# Fitting an antibody to a SpoVT-AbrB protein

A glutamate juts from a loop of our target, just ahead of a proline and a glycine. The target is a SpoVT-AbrB domain-containing protein from Oceanobacillus, possibly just one domain of it, and the binder is an antibody Fv. All structures and binding outcomes here come from computation, not experiment.

Target: MIFLKKVRASDKSGIINLPKKERTKFGFEPGTLLEIHLKGKEIWIYHSGLDDKKNQRYVSTKGSITIPAEFRRLLGITEPTPLSLYVDIEKEAFILKKD

Starting antibody: VH: QVQLVQSGAEVKKPGSSVKVSCKASGYRLISAPLHWVRQAPGQGLEWIGYIIPVFGTTEYNQKFKDKATITADESTNTAYMELSSLRSEDTAVYYCARSSPRLSYWGQGTLVTVSS VL: DIQMTQSPSTLSASVGDRVTITCSASSSLDGVHWYQQKPGKAPKLLIYTTSRLQSGVPARFSGSGSGTEFTLTISSLQPDDFATYYCHQAEVPPYTFGQGTKVEVK

Co-folded model of the target and the binder:
Amino acid sequence: MIFLKKVRASDKSGIINLPKKERTKFGFEPGTLLEIHLKGKEIWIYHSGLDDKKNQRYVSTKGSITIPAEFRRLLGITEPTPLSLYVDIEKEAFILKKD
Amino acid sequence: QVQLVQSGAEVKKPGSSVKVSCKASGYRLISAPLHWVRQAPGQGLEWIGYIIPVFGTTEYNQKFKDKATITADESTNTAYMELSSLRSEDTAVYYCARSSPRLSYWGQGTLVTVSS
Amino acid sequence: DIQMTQSPSTLSASVGDRVTITCSASSSLDGVHWYQQKPGKAPKLLIYTTSRLQSGVPARFSGSGSGTEFTLTISSLQPDDFATYYCHQAEVPPYTFGQGTKVEVK
């Protein structure tokens, strides 16, 4: 797990931007459906399986993704909440943590 | 399991058009971009373009911008590529391929032969 | 457009040989992908992002390189490996392929 940067989710939509270099490396191109999974206090973002699952979100045309409102409520994430963005190269995933 | 099954071979006259289908099973077409690639006889692979079905947007190799039209029908889980104003140099095998995470799932190919 | 130039165009080899195929890009790339194609079949992804082995691909296949120079290596050629190999870039449209390298029996 490698630290990338500090981020904040947008207040109304819960949108975060995925850094272009890393999302390109993982093949997270616009229109790709990603799985978003709450694992303890970590939010994991990775390629969806082929199954229909609850918390899947598309990469936007600008390379952003929406964090499910349920996860934001469970973790107490609002716009001023500082988040740390990490990557796992082997699992090809982005990980969000509260600071 | 993911499959992309394409329509059968076509023999066409110059100046006509053809519409090749690519039916997806084992996944929803709207979950990933879909690409089209061609291979002329004895030649290499050439990227034609893609569609992002969830957004309804396409991008084309400039070479094929006036030749190919890529569409998708979510209700039938099927993508299409129409080739217009066919010429003999359009004779090729045409492939569809899913881009999630890479071009790891390919259709079996559709031979389009353009001859007088 | 980014030109992808493979070398050699054709390679004669025997079972057990170490085979190396090179791919040169006209501009610097973060990575390339390698495909295997047999006659009458669709291409099959072997290696993605330069060096990552696709699931189900034998460990005798490997990839390396950076910038403009990339290689595909088969450490000990097997009968199933006689095929045509393509490098591919998916960073800058149009997403170009190399012209191919045919690996044939000596």

Numbering runs sequentially along each chain. Antibody residues are marked heavy or light, and all others, such as that glutamate, Glu29, are the target's. Each step mutates the parent, the best design so far.

## Around the Glu29 loop

Problem: Step 1 changes heavy serine 99 to glycine, heavy arginine 102 to lysine and light threonine 49 to valine. The originals respectively hydrogen-bond to Glu29, salt-bridge to Glu92 and graze Lys25. Is this a downgrade?

Solution: Yes, a large predicted downgrade, so the parent stays. No reliable pose emerges. Disturbing the contacts to both glutamates may be too costly.

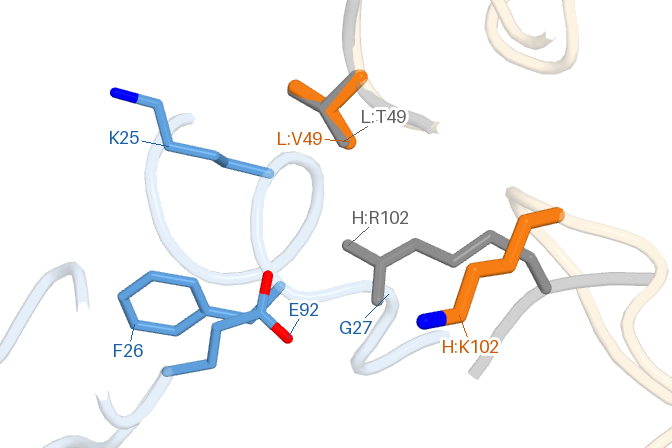
Heavy Lys102 and light Val49 overlaid on the parent's pose near Lys25 and Glu92, with old side chains gray, new ones orange and target residues blue. The close-ups each come from a single predicted structure, whose polar contacts are dashed; a bond that most other predictions lack is treated as absent in the text.

Problem: Step 2 alters CDR-H1: heavy glycine 26 to isoleucine, isoleucine 30 to serine and proline 33 to aspartate. The glycine brushes Leu50, the isoleucine makes a backbone hydrogen bond to Tyr58, and the proline rests against Glu29. Does this damage binding?

Solution: It does; predicted binding suffers badly, and the parent stands. The antibody cannot be placed with confidence. One suspect is repulsion between the new aspartate and Glu29.

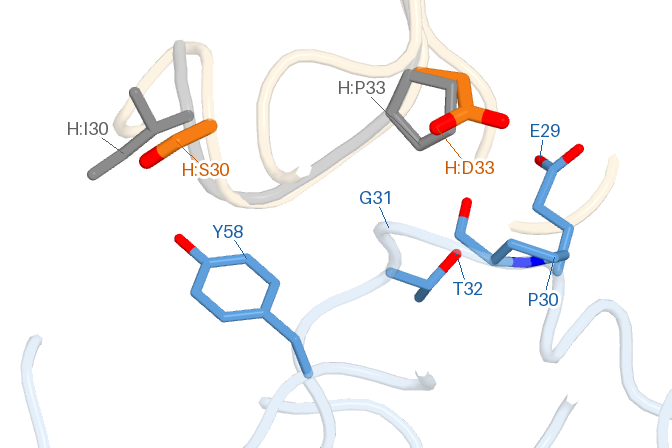
Heavy Asp33 and Ser30 overlaid on the parent's pose, with Glu29 and Tyr58.

Problem: Step 3 changes heavy phenylalanine 55 to serine, heavy serine 99 to glutamate and light tyrosine 48 to asparagine. The phenylalanine covers Gly31, Ser60 and Thr61, the serine bonds to Glu29, and the tyrosine leans on Glu92. Could this weaken the interaction?

Solution: Yes, it likely weakens it greatly, and the variant is dropped. Its pose is uncertain. Removing two rings while putting an acid near Glu29 offers several possible causes.

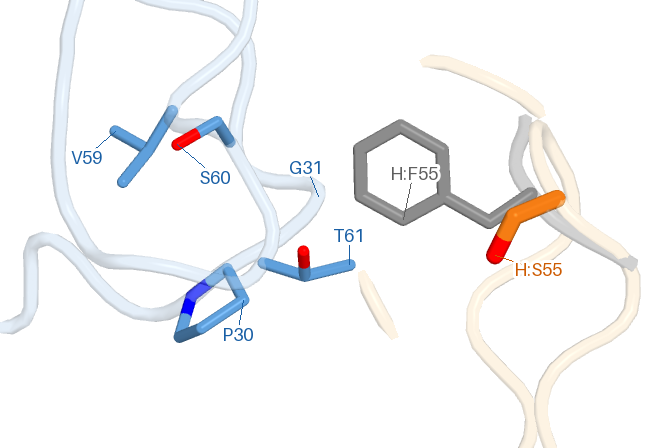
Heavy Ser55 overlaid on the parent's pose, facing Gly31, Ser60 and Thr61.

## The Leu33 and Tyr58 strands and the Leu50 loop

Problem: Step 4 changes heavy serine 31 to glutamate and heavy phenylalanine 55 to leucine. The serine touches Leu33 and pairs with its backbone, while the ring lies over Gly31, Ser60 and Thr61. What is the binding outcome?

Solution: Severely impaired predicted binding, with no trustworthy pose, so the parent stays. Glutamate may sit poorly near the acidic Asp51 and Asp52, and leucine lacks a flat face.

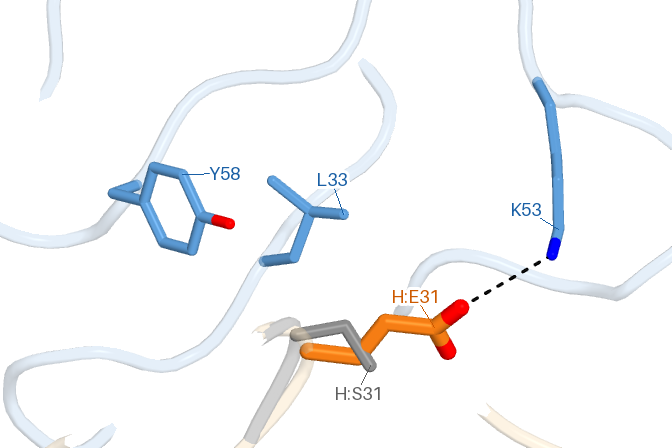
Heavy Glu31 with Leu33, Lys53 and Tyr58.

Problem: Step 5 changes heavy glycine 26 to valine and heavy tyrosine 27 to leucine. Both originals only skim Leu50. Is this a downgrade?

Solution: No, essentially a lateral move in the prediction, and the parent is retained. Both newcomers nestle against Leu50, but heavy Val2 leaves it and light Arg52 loses its hydrogen bond to the Glu90 backbone. Gains and losses may cancel.

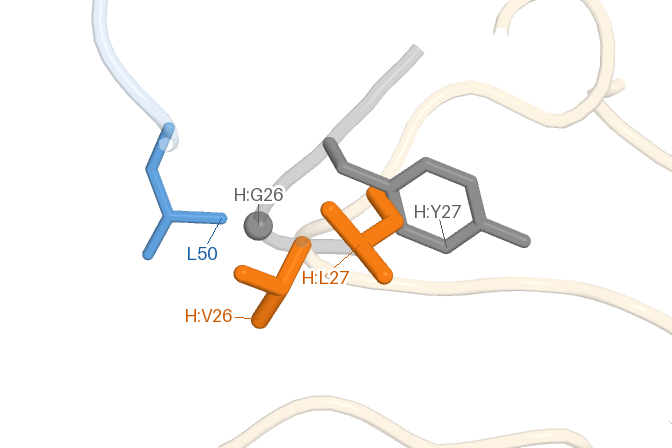
Heavy Val26 and Leu27 beside Leu50.

Problem: Step 6 changes heavy serine 31, the partner of Leu33, to leucine, and framework residue light tyrosine 48, which lies against Glu92, to isoleucine. Does this damage binding?

Solution: It does; modelled binding falls sharply, and neither mutation is kept. With no dependable pose, we can only guess that purely greasy side chains suit these polar surroundings poorly.

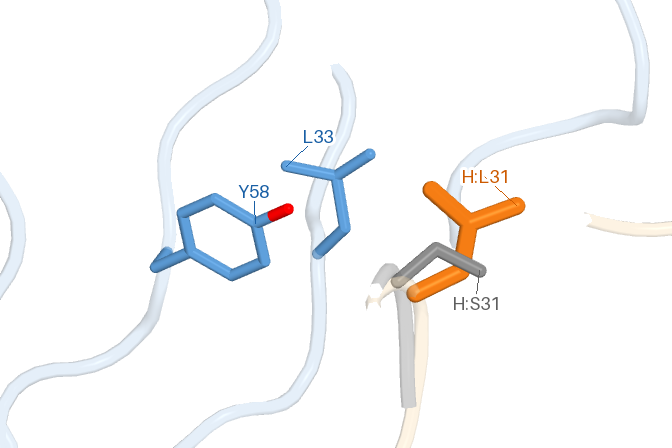
Heavy Leu31 near Leu33 and Tyr58.

Problem: Step 7 changes heavy serine 31 to alanine, proline 33 to valine and valine 54 to leucine. The originals meet Leu33, Glu29 and Tyr58 respectively. Could this weaken the interaction?

Solution: Yes, it likely weakens it a great deal, and the parent remains. No convincing complex appears. The proline may help shape CDR-H1, though its effect is not isolated.

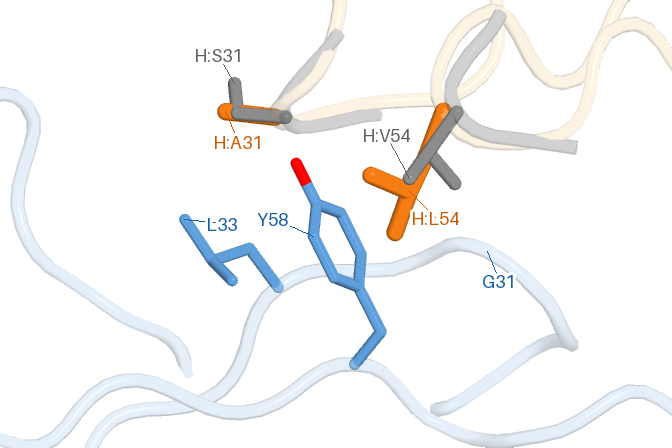
Heavy Ala31 and Leu54 overlaid on the parent's pose, with Leu33 and Tyr58.

Problem: Step 8 changes heavy serine 31, at Leu33, to lysine, and heavy phenylalanine 55, over Gly31, Ser60 and Thr61, to tyrosine. What is the binding outcome?

Solution: Improved predicted binding, making this the new parent. Heavy Lys31 preserves the Leu33 contacts, hydrogen-bonds to the Leu50 backbone and forms a salt bridge with Asp52. A long, positive side chain could supply what glutamate, leucine and alanine cannot. Heavy Tyr55 keeps the ring's contacts and adds a hydrogen bond to the Val59 backbone, so either mutation may contribute.

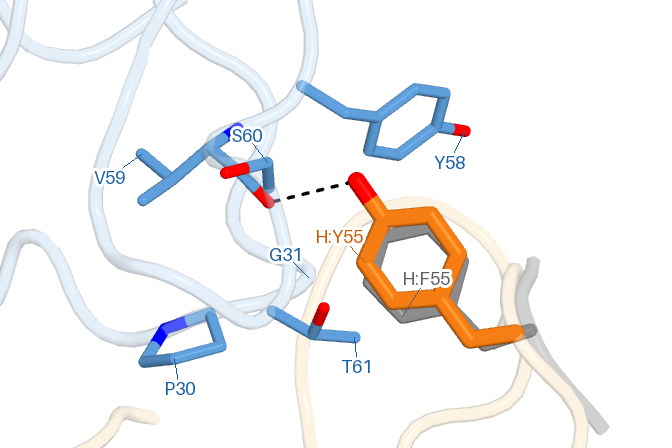
Heavy Tyr55 with Gly31, Val59, Ser60 and Thr61.

## Pro30 and the Lys21–Lys25 helix

Problem: Step 9 changes heavy isoleucine 52 to leucine, heavy serine 100 to arginine and light aspartate 30 to glutamine. The isoleucine sits on Pro30, the serine grazes Gly27 and Glu29, and the aspartate meets Lys21. Is this a downgrade?

Solution: No, predicted binding is about level, and the parent stays. Heavy Leu52 still covers Pro30, heavy Arg100 bonds to the Ser48 backbone, and light Gln30 touches Lys21 and Lys25. The added contacts bring no evident benefit.

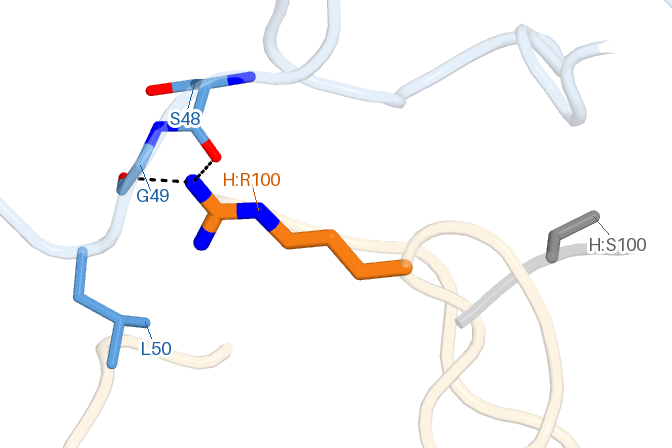
Heavy Arg100 near Ser48, Gly49 and Leu50, with the parent overlaid on the new pose.

Problem: Step 10 changes heavy isoleucine 52, on Pro30, to phenylalanine, and light aspartate 30, at Lys21, to glutamate. It also changes heavy tyrosine 55, which spans Gly31, Ser60 and Thr61 and bonds to Val59, to methionine. Does this damage binding?

Solution: It does; predicted binding suffers heavily, and the variant is set aside. Its placement is unresolved. Phenylalanine may crowd Pro30 where leucine fits, and flexible methionine may be a poor substitute for a ring.

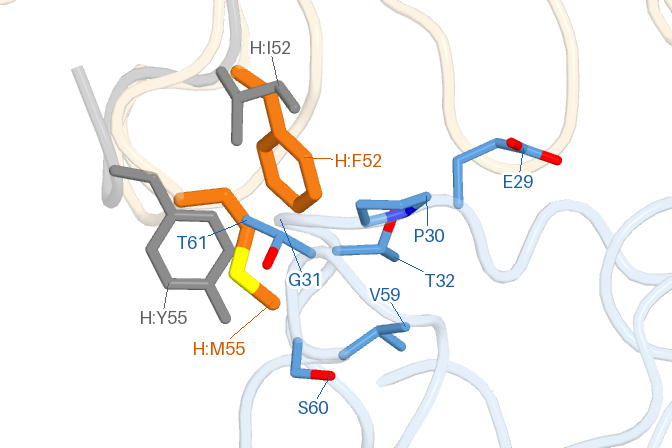
Heavy Met55 and Phe52 overlaid on the parent's pose, with Pro30, Gly31 and Thr61.

Problem: Step 11 changes light glycine 31 to valine, alanine 90 to lysine and tyrosine 95 to phenylalanine. The alanine brushes Thr24, and the others make no consistent contact. Could this weaken the interaction?

Solution: Unlikely; it should strengthen it, and all three carry forward. Light Val31 rests against Lys25, light Lys90 salt-bridges to Glu29, and light Phe95 stays clear. Heavy His35 and Ser99 also pick up hydrogen bonds to Glu29, so better pairing of that carboxylate plausibly helps.

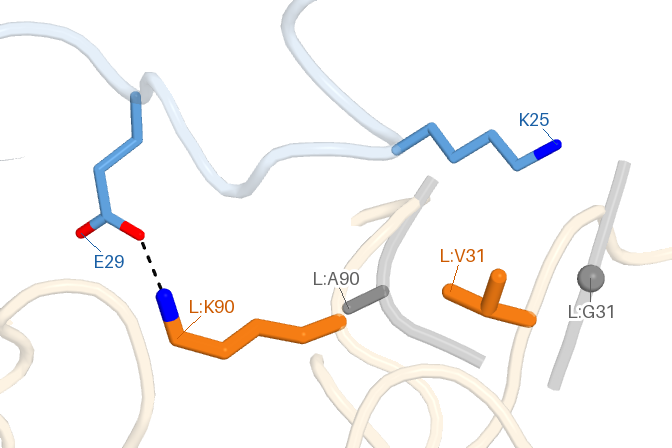
Light Lys90 and Val31 with Glu29 and Lys25.

## Glu92, His47 and the Thr61 patch

Problem: Step 12 changes heavy valine 54 to glutamine, heavy arginine 102 to glutamine and light aspartate 30 to asparagine. The originals lean on Tyr58, salt-bridge to Glu92 and touch Lys21 respectively. What is the binding outcome?

Solution: Impaired predicted binding, so the parent stays. Heavy Gln54 still meets Tyr58, but heavy Gln102 only grazes Thr24 and Gly27, and light Asn30 hardly reaches Lys21. Light Arg52 switches its salt bridge from Glu90 to Glu92. Weaker charge pairing is a reasonable explanation.

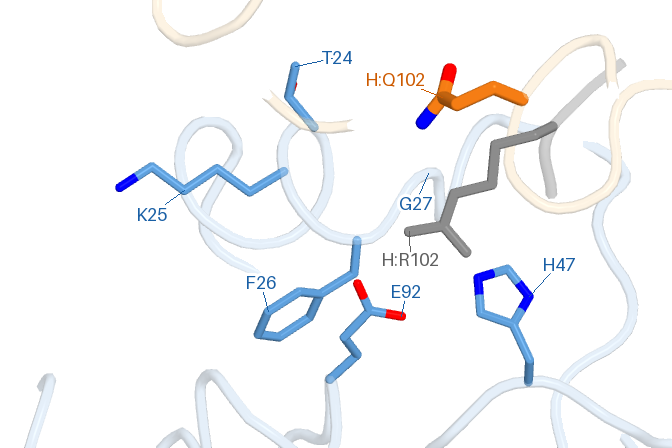
Heavy Gln102 with Thr24, Gly27 and Glu92.

Problem: Step 13 changes heavy tyrosine 55 to histidine, light valine 31 to alanine and light tyrosine 48 to alanine. Heavy Tyr55 covers Gly31 and Val59 through Thr61, the valine meets Lys25, and light Tyr48 now just skims Glu92. Is this a downgrade?

Solution: Yes, a predicted downgrade, and it is not kept. None of the smaller replacements holds a lasting contact, which suggests that these positions need some bulk.

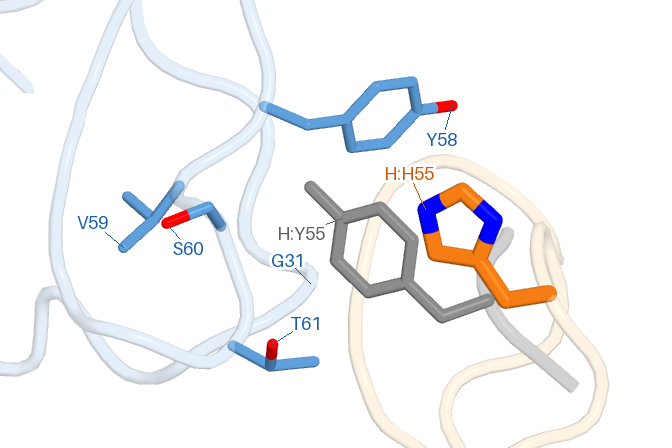
Heavy His55 with Gly31, Val59, Ser60 and Thr61.

Problem: Step 14 changes heavy threonine 57 to leucine, light valine 32 to leucine and light threonine 50 to aspartate. None of the originals touches the target consistently. Does this damage binding?

Solution: It doesn't; predicted binding improves, and this becomes the parent. Of the three, only heavy Leu57 reaches the target, brushing Thr61. Light Thr49 gains a hydrogen bond to the Lys25 backbone, while heavy His35 releases Glu29 and light Asp30 leaves Lys21. These contacts do not clearly explain the gain.

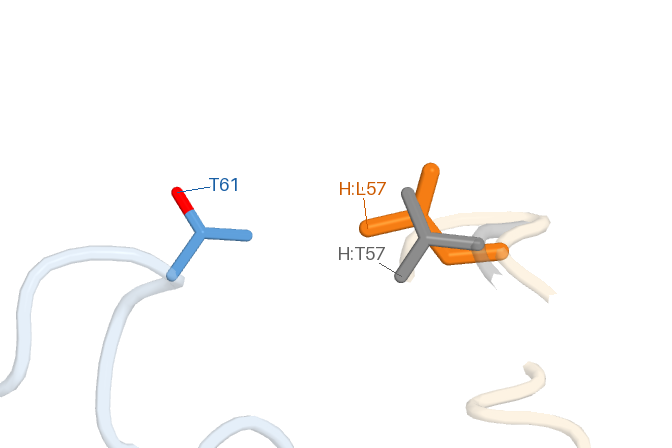
Heavy Leu57 beside Thr61.

Problem: Step 15 changes heavy tyrosine 55 to tryptophan, proline 101 to alanine and leucine 103 to isoleucine. The tyrosine covers its patch and bonds to Val59, the proline meets Gly27 and His47, and the leucine has no regular partner. Could this weaken the interaction?

Solution: Unlikely; it should strengthen it, and all three are kept. Heavy Trp55 covers Gly31, Ser60 and Thr61 without the Val59 bond, so a broad ring may matter more than a hydroxyl. Heavy Ala101 skims Thr24 through Gly27, and heavy Ile103 takes over His47. Heavy Lys31 gains a bond to the Asp51 backbone, while heavy Ser99 loses its bond to Glu29.

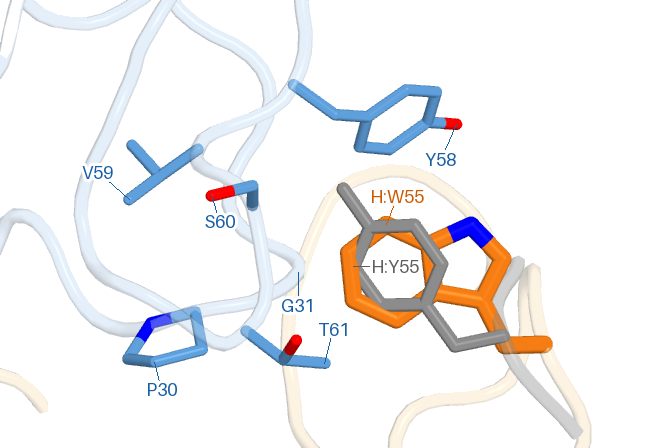
Heavy Trp55 with Gly31, Ser60 and Thr61.

## What the target wants

The best design combines steps 8, 11, 14 and 15. It has a confidently modelled interface and is predicted to bind far better than the start.

Final antibody: VH: QVQLVQSGAEVKKPGSSVKVSCKASGYRLIKAPLHWVRQAPGQGLEWIGYIIPVWGLTEYNQKFKDKATITADESTNTAYMELSSLRSEDTAVYYCARSSARISYWGQGTLVTVSS VL: DIQMTQSPSTLSASVGDRVTITCSASSSLDVLHWYQQKPGKAPKLLIYTDSRLQSGVPARFSGSGSGTEFTLTISSLQPDDFATYYCHQKEVPPFTFGQGTKVEVK

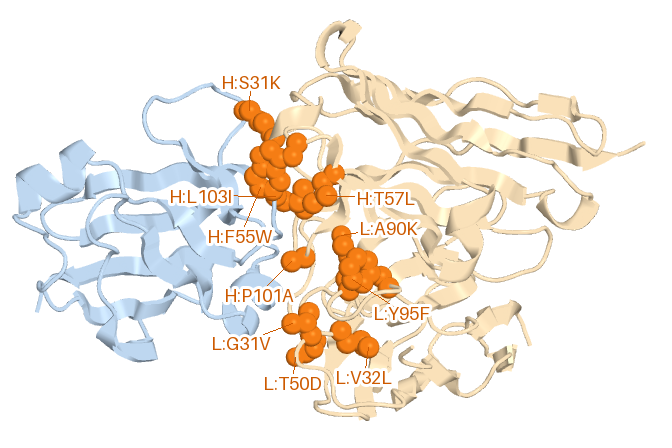
The final complex, with the target pale blue, the antibody pale orange and side chains that differ from the start as orange spheres.

The predictions favor positive charges facing the target's acids: heavy Lys31 at Asp52, light Lys90 at Glu29, heavy Arg102 at Glu92 and light Arg52 at Glu90. They also favor a large aromatic ring at heavy 55, over Gly31, Ser60 and Thr61. Around these sit backbone hydrogen bonds from heavy 30 and 31 to Tyr58 and Leu33, and aliphatic side chains at heavy 52, 54 and 103 and light 31, against Pro30, Tyr58, His47 and Lys25.

The predictions disfavor acids at heavy 31, 33 or 99, smaller or non-aromatic residues at heavy 55, and replacing heavy Pro33, heavy Arg102 or light Tyr48. Every step combines mutations, so each single-position preference remains an inference.